How does a binder grip a surface where acidic and basic side chains lie close together, so that a charge suited to one residue may repel its neighbor? That is the problem posed by this site on an ArsR-family DNA-binding transcriptional regulator from Tsukamurella. The binder is a nanobody, and residues are numbered sequentially along each chain rather than by an antibody scheme. All structures and binding effects here come from a prediction model, not from laboratory tests.

Target sequence: MTAPQLDATLAALSDPVRRRVVELLADGPRRPGELAEETGASPSTLSKHLRVLRTSGLVTEEHPAHDARVRIYTLRSAPMAELRGWLEAAERGWAQQLTAFQDLLAEES

Starting nanobody: QVQLVESGGGLVQAGGSLRLSCAASGFTISDYAMYWYRQAPGKEREWVAAISKSGKNPEYADSVKGRFTISRDNAKNTVYLQMNSLKPEDTAVYYCYVDILGDYWGQGTQVTVSA

Co-folded model of the target and the binder:
């Protein structure tokens, strides 16, 4: 993950409403009305959050070609997988340091 | 490798029904939302239906709502699209789609609805 994409993902996830939206979309696509009901956000507030999530690349908007007003939002898998990979790499580094320390202690016995 | 194979398309008269199947291989559909799209000649591909990985949240484009039903059979690793009350406007190549660290599309199945 490049630093600009990681920064965008972390910024998008810093807000609790946006985190709740991502949690709802993790199961599958939703209409904006459902997202408003489940989050308790007003339609105008939700629209602003969805714009941030869309601009960050975390969600996409789909609609039929003949009806641009009908929208469904989906969570994109690649940015989420990149964030997971970054977290796993950080965790692996810590685990590797612990293993190296444990091996050093075993050599003294 | 990820593969999606659609089947069940054909020629049908207006008012008729067809059931499309999307057989998936190389992954387990139970972990993913699954989608149907269609593309009529000379038009852009458009979303038709989606179903969440839990199966509890089917969604439809307004043009097909009430006539089409998406479903999944995780044991068979297959997604279905039941199309009832077909109209000439439904004529298109229908594609199955999944996002697994990128876009994967089937080869499509032709549906032709004659007046």
């Amino acid at each position: 993950m490049t630093a600009p994409q990681l920064d965008a993902t972390l910024a998008a996830l810093s807000d609790p409403v946006r985190r709740r939206v991502v949690e709802l979309l993790a199961d599958g696509p939703r209409r904006p009305g459902e997202l408003a009901e489940e989050t308790g956000a007003s339609p105008s507030t939700l629209s602003k959050h969805l714009r941030v999530l869309r601009t960050s690349g975390l969600v996409t908007e789909e609609h039929p070609a003949h009806d641009a007003r009908v929208r469904i939002y989906t969570l994109r898998s690649a940015p989420m997988a990149e964030l997971r990979g970054w977290l796993e790499a950080a965790e692996r580094g810590w685990a590797q340091q612990l293993t190296a320390f444990q091996d050093l202690l075993a050599e003294e016995s | 490798q990820v593969q999606l194979v659609e089947s069940g398309g054909g020629l049908v008269q207006a008012g008729g029904s067809l059931r499309l199947s999307c057989a998936a291989s190389g992954f387990t559909i139970s972990d993913y939302a699954m989608y149907w799209y269609r593309q009529a000649p000379g038009k852009e591909r458009e979303w038709v239906a989606a179903i969440s990985k839990s199966g509890k949240n089917p969604e439809y484009a307004d043009s097909v709502k009430g006539r089409f039903t998406i479903s999944r059979d995780n044991a068979k690793n297959t997604v279905y699209l039941q199309m009832n009350s077909l109209k000439p406007e439904d004529t298109a190549v229908y594609y199955c789609y999944v996002d697994i660290l990128g876009d994967y599309w089937g080869q499509g199945t032709q549906v032709t609805v004659s007046a």

The binder's CDR2 lies along the target's D27, P29, R30 and R31, close to E34. CDR1 and framework residues cover the target's strand residues E62, I72 and T74, while CDR3 reaches its R76 and S77. Every change is made in the binder, and each mutant is compared with the parent sequence, meaning the best design so far.

Q: What happens with S52->R in CDR2 and D99->G in CDR3?

A: Predicted binding is much weaker, and the parent sequence stays. S52 hydrogen-bonds to the target's D27, while D99 forms a salt bridge with its R76 and hydrogen-bonds to S77. Arginine is far bulkier than serine, and glycine has no side chain to offer. The mutant cannot be placed reliably, so either change could be responsible.

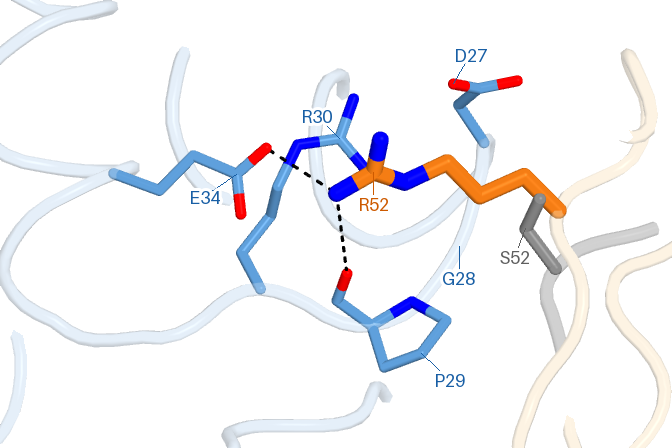
S52->R near the target's D27, R30 and E34, with the old side chain in gray, the new one in orange and target residues in blue. Only one of the repeated predictions is pictured each time, with dashes for its possible hydrogen bonds; only those that persist from model to model count as bonds in the text.

Q: How do S54->T, Y97->F and G102->L fare together?

A: This mutant ranks far worse and is dropped. In the parent sequence, S54 bonds to the target's D27 through both backbone and side chain, Y97 hydrogen-bonds to R76, and G102 grazes S77. Phenylalanine lacks tyrosine's hydroxyl, and the other two changes add bulk. With no dependable model of the complex, their effects cannot be separated.

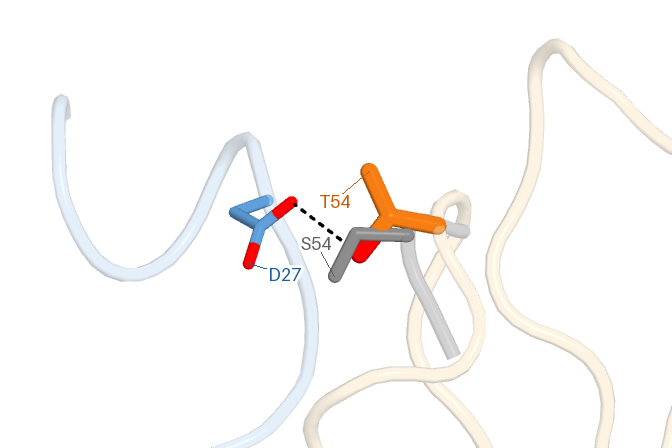
S54->T beside the target's D27.

Q: What about K53->N in CDR2, with D99->N and I100->Y in CDR3?

A: The combination is computed to be strongly unfavorable, and its binding arrangement is uncertain. K53 bonds to the backbone of the target's A26 and D27, while I100 only brushes S77. Asparagine at 99 keeps aspartate's shape but not its charge, so losing the salt bridge to the target's R76 is one plausible cause.

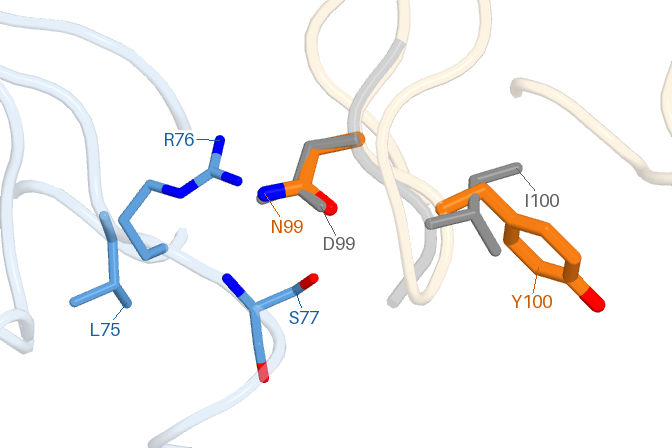
D99->N and I100->Y, laid onto the parent sequence's pose, near the target's L75, R76 and S77.

Q: What follows from Y35->K in CDR1, with P58->T and E59->Q in CDR2?

A: Predicted binding is improved, and this mutant becomes the parent sequence. Y35 rested against the target's P29 and T74, whereas K35 forms a salt bridge with E62 and both touches and hydrogen-bonds to T74. E59 paired with the target's R31 but sat near the like charge of E34. Neutral Q59, whose amide can donate and accept hydrogen bonds, bonds to both and still lies against I72. Position 58 has no lasting contact before or after. Better charge matching probably explains the gain, though no single change can claim it.

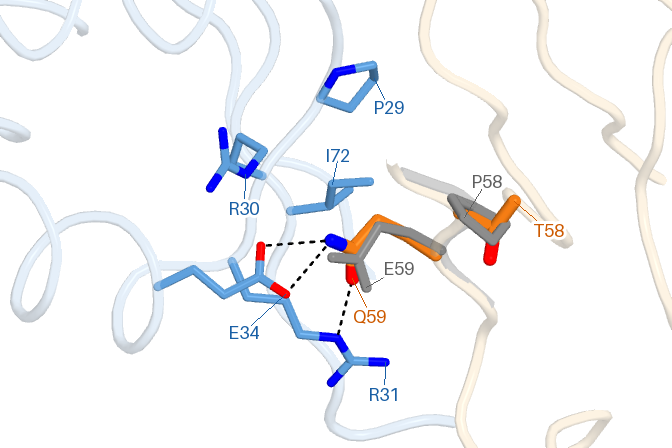
E59->Q and P58->T near the target's R31, E34 and I72.

Q: How does S52->R do alongside Y97->S?

A: It comes out far behind in the prediction, so neither change is kept. Arginine replaces the binder's compact hydrogen-bond partner for the target's D27, and serine at 97 is probably too short to reach R76 as tyrosine does. No convincing complex emerges to test these ideas.

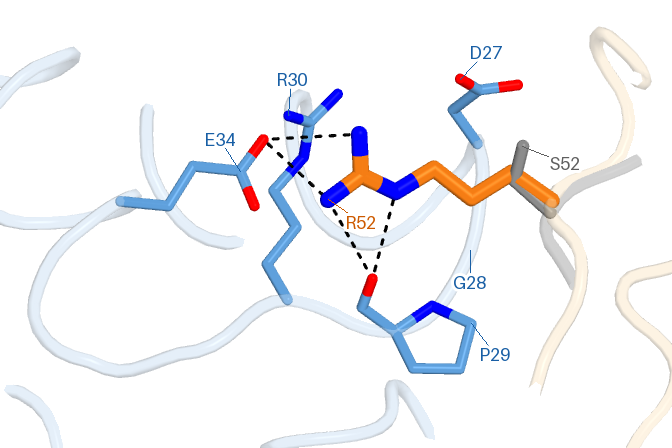
S52->R near the target's D27, R30 and E34.

Q: What is the effect of G55->S and N57->H, both in CDR2?

A: The mutant ranks better, and both changes enter the parent sequence. H57 lies against the target's R30, as N57 did, and position 55 makes no sustained contact in either form. A flat histidine ring may suit arginine's planar end, or serine may steady the loop, but the contacts do not explain the gain.

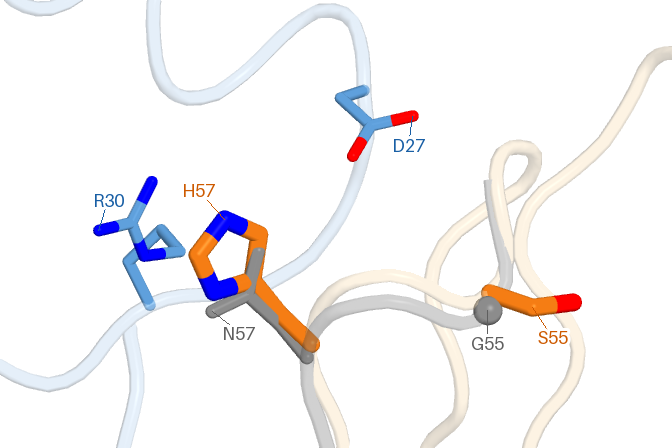
N57->H and G55->S near the target's D27 and R30.

Q: What comes of A33->S in CDR1, with I100->V and L101->V in CDR3?

A: Predicted binding is essentially unchanged, and the parent sequence stands. Position 33 still skims the target's D27, G28 and P29, and position 100 still skims S77. V101 keeps the backbone hydrogen bond to S77, which needs no particular side chain, while its packing moves from S77 to the target's A78 and A81. Elsewhere, the binder's Q59 gains a bond to the P29 backbone and K53 loses its bond to A26.

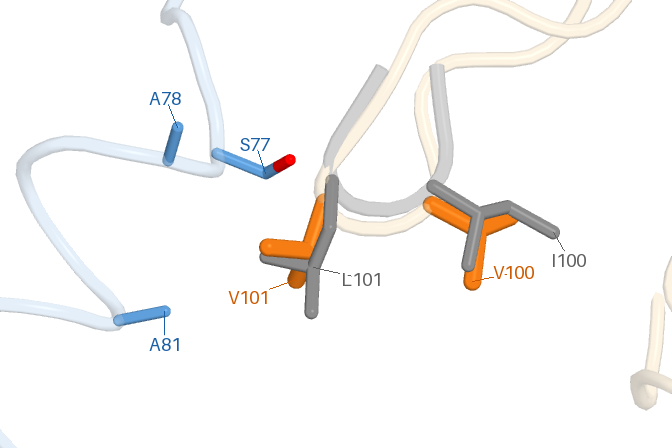
L101->V and I100->V near the target's S77, A78 and A81.

Q: And A33->S with L101->V, leaving I100 in place?

A: This mutant ranks about level with the parent sequence and is not adopted. V101 again meets the target's A78 and A81, and Q59 again bonds to the P29 backbone, but this time K53 keeps its A26 bond. Leucine and valine appear to serve about equally well at 101.

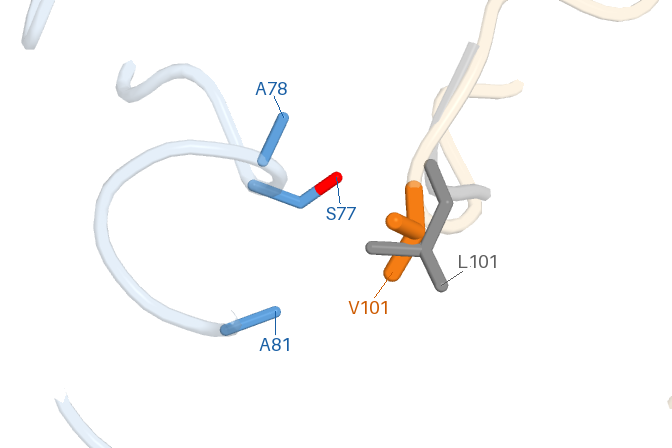
L101->V near the target's S77, A78 and A81.

Q: What if L101->V is paired with S52->R?

A: Predicted binding is sharply reduced, and the pair is discarded. V101 makes the same contacts as in the mutants that ranked level, which points to R52. The arginine gains a salt bridge with the target's E34 and a bond to the P29 backbone. However, it gives up serine's hydrogen bond to D27 and brings positive charge close to R30, which also loses its contact with the binder's H57. These costs seem to outweigh the additions, consistent with the other R52 mutants.

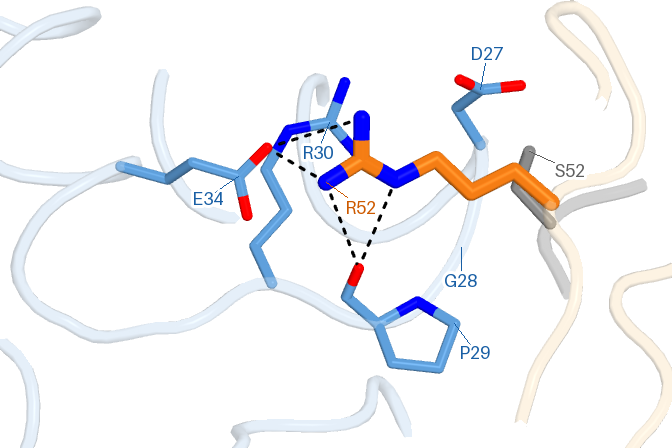
S52->R among the target's D27, G28, P29, R30 and E34.

Q: How do H57->E, D99->Q and G102->T perform?

A: They rank far worse, yield no trustworthy pose and are set aside. Glutamate at 57 could in principle pair with the target's R30, where histidine now rests. But glutamine at 99 removes a charge facing R76, and threonine adds bulk near S77. The missing charge is a suspect, without proof.

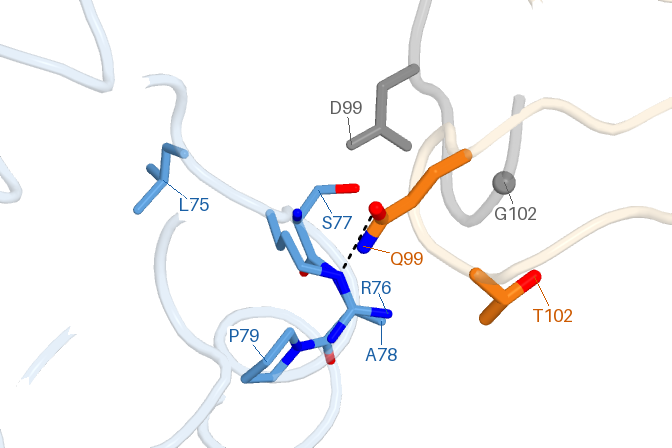
D99->Q and G102->T near the target's R76, S77 and A78.

Q: What do A50->E in CDR2 and Y97->S in CDR3 do?

A: The pair is computed to be highly unfavorable. A50 sits against the target's P29, a nonpolar contact that may leave little room for a long, charged side chain. Serine again removes the tyrosine that bonds to the target's R76. The model cannot settle on a complex, so both explanations are tentative.

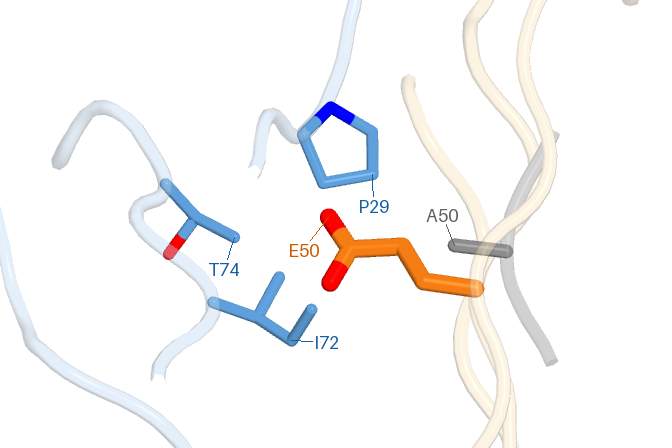
A50->E near the target's P29, I72 and T74.

Q: What is the result of K35->S with Q59->Y?

A: Predicted binding is much weaker, so K35 and Q59 remain. S35 loses lysine's links to the target's E62 and T74. Y59 spreads over P29, R30, R31, E34 and I72 and bonds to E34 and the P29 backbone, but lacks glutamine's hydrogen bond to R31. The binder's L101 also stops packing against S77. Broader contact at 59 apparently does not make up for the lost interactions.

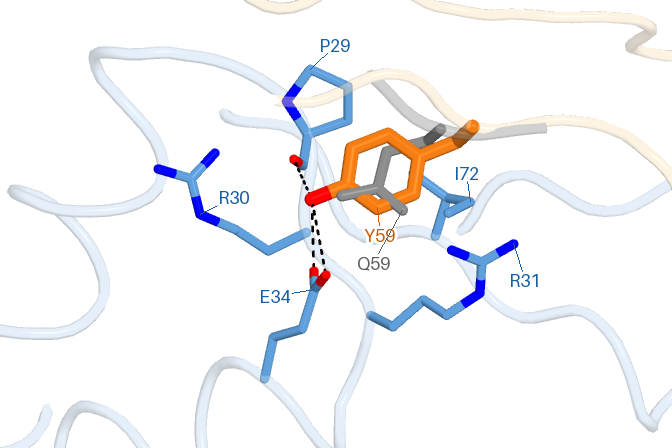
Q59->Y among the target's P29, R30, R31, E34 and I72.

Q: Where do K35->H, H57->D and D99->F leave the design?

A: It falls far behind in the prediction, with no reliable placement. Histidine is shorter than lysine and mostly neutral, so it is probably a poorer partner for the target's E62. Phenylalanine cannot reproduce D99's side-chain bonds to R76 and S77. Any benefit from an aspartate near the target's R30 is impossible to judge in this company.

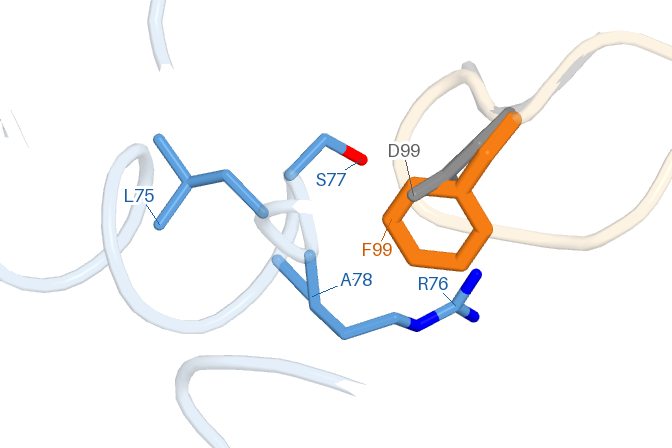
D99->F, laid onto the parent sequence's pose, near the target's R76, S77 and A78.

Q: What happens when K35->Y and Q59->E restore two starting residues?

A: The mutant ranks far worse, and the parent sequence holds. Y35 touches the target's T74 but has no salt bridge to E62. E59 regains its salt bridge with R31, along with its unfavorable closeness to E34, and H57 picks up a hydrogen bond to R30. Because T58 is still present, this supports K35 and Q59 as the useful part of the earlier triple change, without dividing the credit between them.

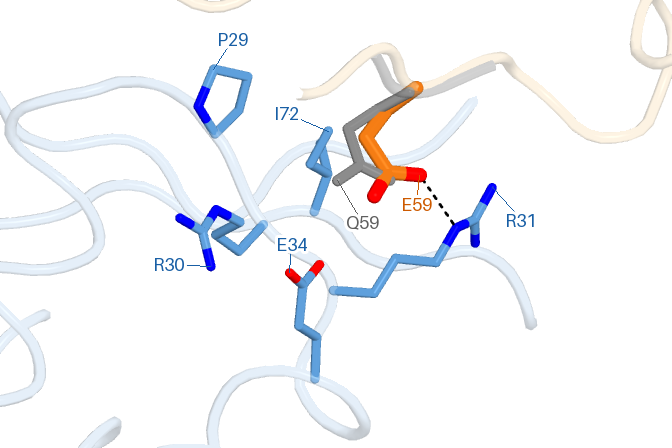
Q59->E near the target's R31, E34 and I72.

Q: How does CDR3 respond to I100->F and G102->V?

A: Predicted binding stays about the same, and neither change is carried forward. F100 grazes the target's S77 as isoleucine did, and V102 has no persistent contact. The binder's Q59 gains a bond to the P29 backbone, while K53 loses its A26 bond and L101 its packing on S77. Both changed positions seem peripheral enough to accept extra bulk.

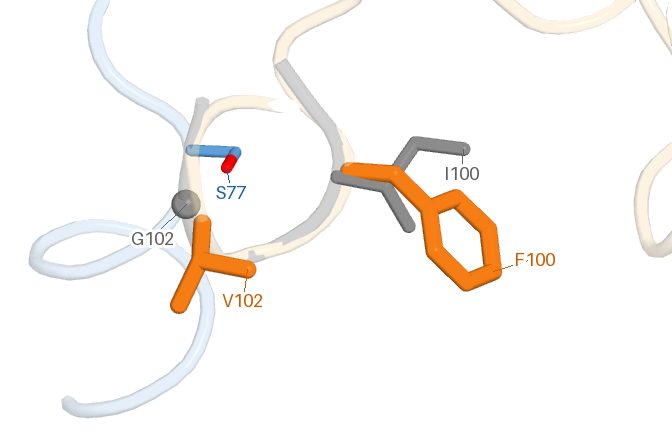
I100->F and G102->V near the target's S77.

Q: What about S54->R together with D99->S?

A: Predicted binding is greatly reduced, and the geometry is unresolved. Arginine might seem a natural partner for the target's D27, but it may not fit where the short S54 bonds at close range. Serine at 99 cannot form the salt bridge with the target's R76. Either change could account for the drop.

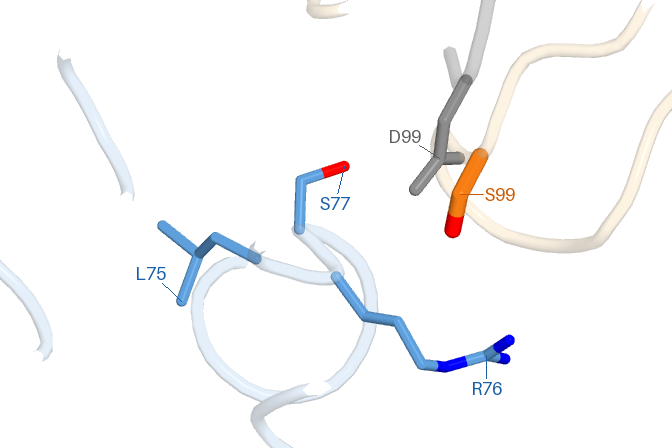
D99->S near the target's L75, R76 and S77.

Q: How do A50->M and S54->V fare in CDR2?

A: This mutant comes out well behind in the prediction and is not kept. Methionine is nonpolar like alanine but may crowd the target's P29, and valine has no hydroxyl for D27. Without a credible pose, neither cause is established.

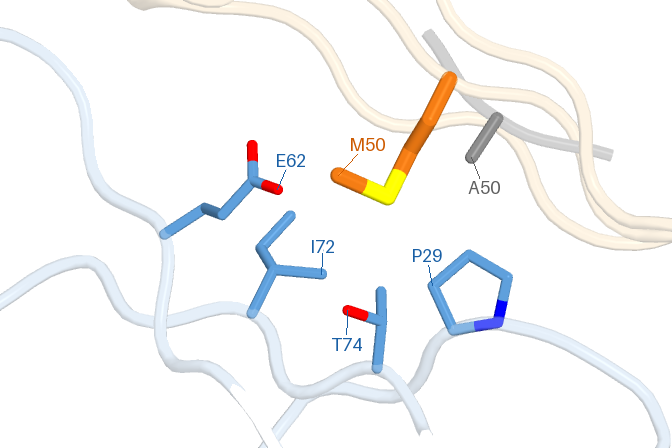
A50->M near the target's P29, E62, I72 and T74.

Q: What is the outcome of A33->T, S54->A and D103->E?

A: The set is computed to be very unfavorable, and no clear binding mode is found. Alanine removes the hydroxyl that S54 offers the target's D27. Threonine adds a branch beside the target's D27, G28 and P29, and glutamate keeps D103's charge but lengthens the side chain that pairs with R76. Any of these may contribute.

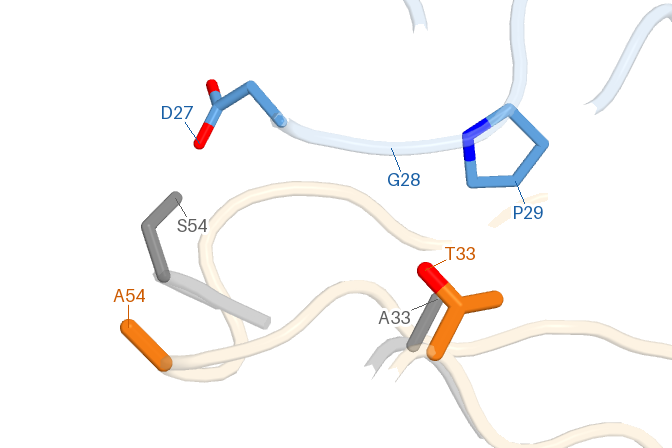
A33->T and S54->A near the target's D27, G28 and P29.

The best design overall carries Y35->K, G55->S, N57->H, P58->T and E59->Q. It ranks far better than the starting nanobody, although its predicted interface is only moderately confident.

Final nanobody: QVQLVESGGGLVQAGGSLRLSCAASGFTISDYAMKWYRQAPGKEREWVAAISKSSKHTQYADSVKGRFTISRDNAKNTVYLQMNSLKPEDTAVYYCYVDILGDYWGQGTQVTVSA

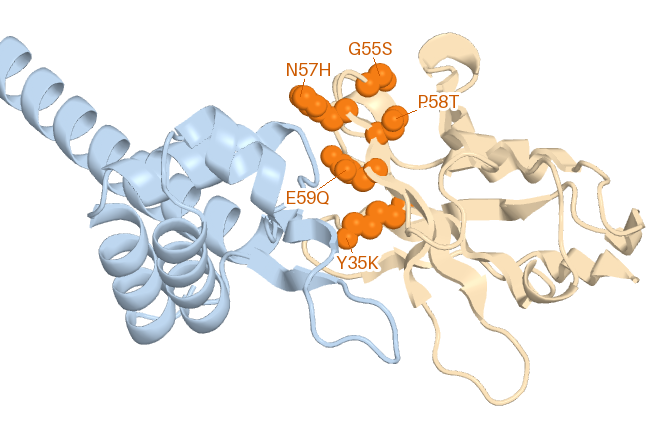
The whole final complex, with the target in pale blue, the binder in pale orange and side chains that differ from the start as orange spheres.

For this target, the predictions favor polar side chains matched closely to their neighbors. They favor a long, positive lysine at binder position 35 for the target's E62 and T74, together with a neutral glutamine at 59 between the opposite charges of R31 and E34. Histidine at 57, against the target's R30, is favored in combination with serine at 55. The binder's framework adds Y37 and W47 against the target's E62 and I72, and Y60 and D62 against R31, though none of these is varied here.

The predictions also favor keeping the binder's small serines at 52 and 54, flanking K53, for the target's D27, and alanine at 50 against P29. In CDR3, Y97, D99 and D103 supply a hydroxyl and two negative charges for the target's R76. Every mutant altering one of these residues ranks far worse, but always with other changes present, so their individual importance is inferred. Binder positions 33, 100, 101 and 102 tolerate some substitutions without a predicted gain.

The predictions argue against arginine at 52 near the target's R30, against replacing K35 and Q59 together, and against removing the charge at 99. They give no support to trading a well-placed hydrogen bond for a larger side chain merely because it touches more of the target.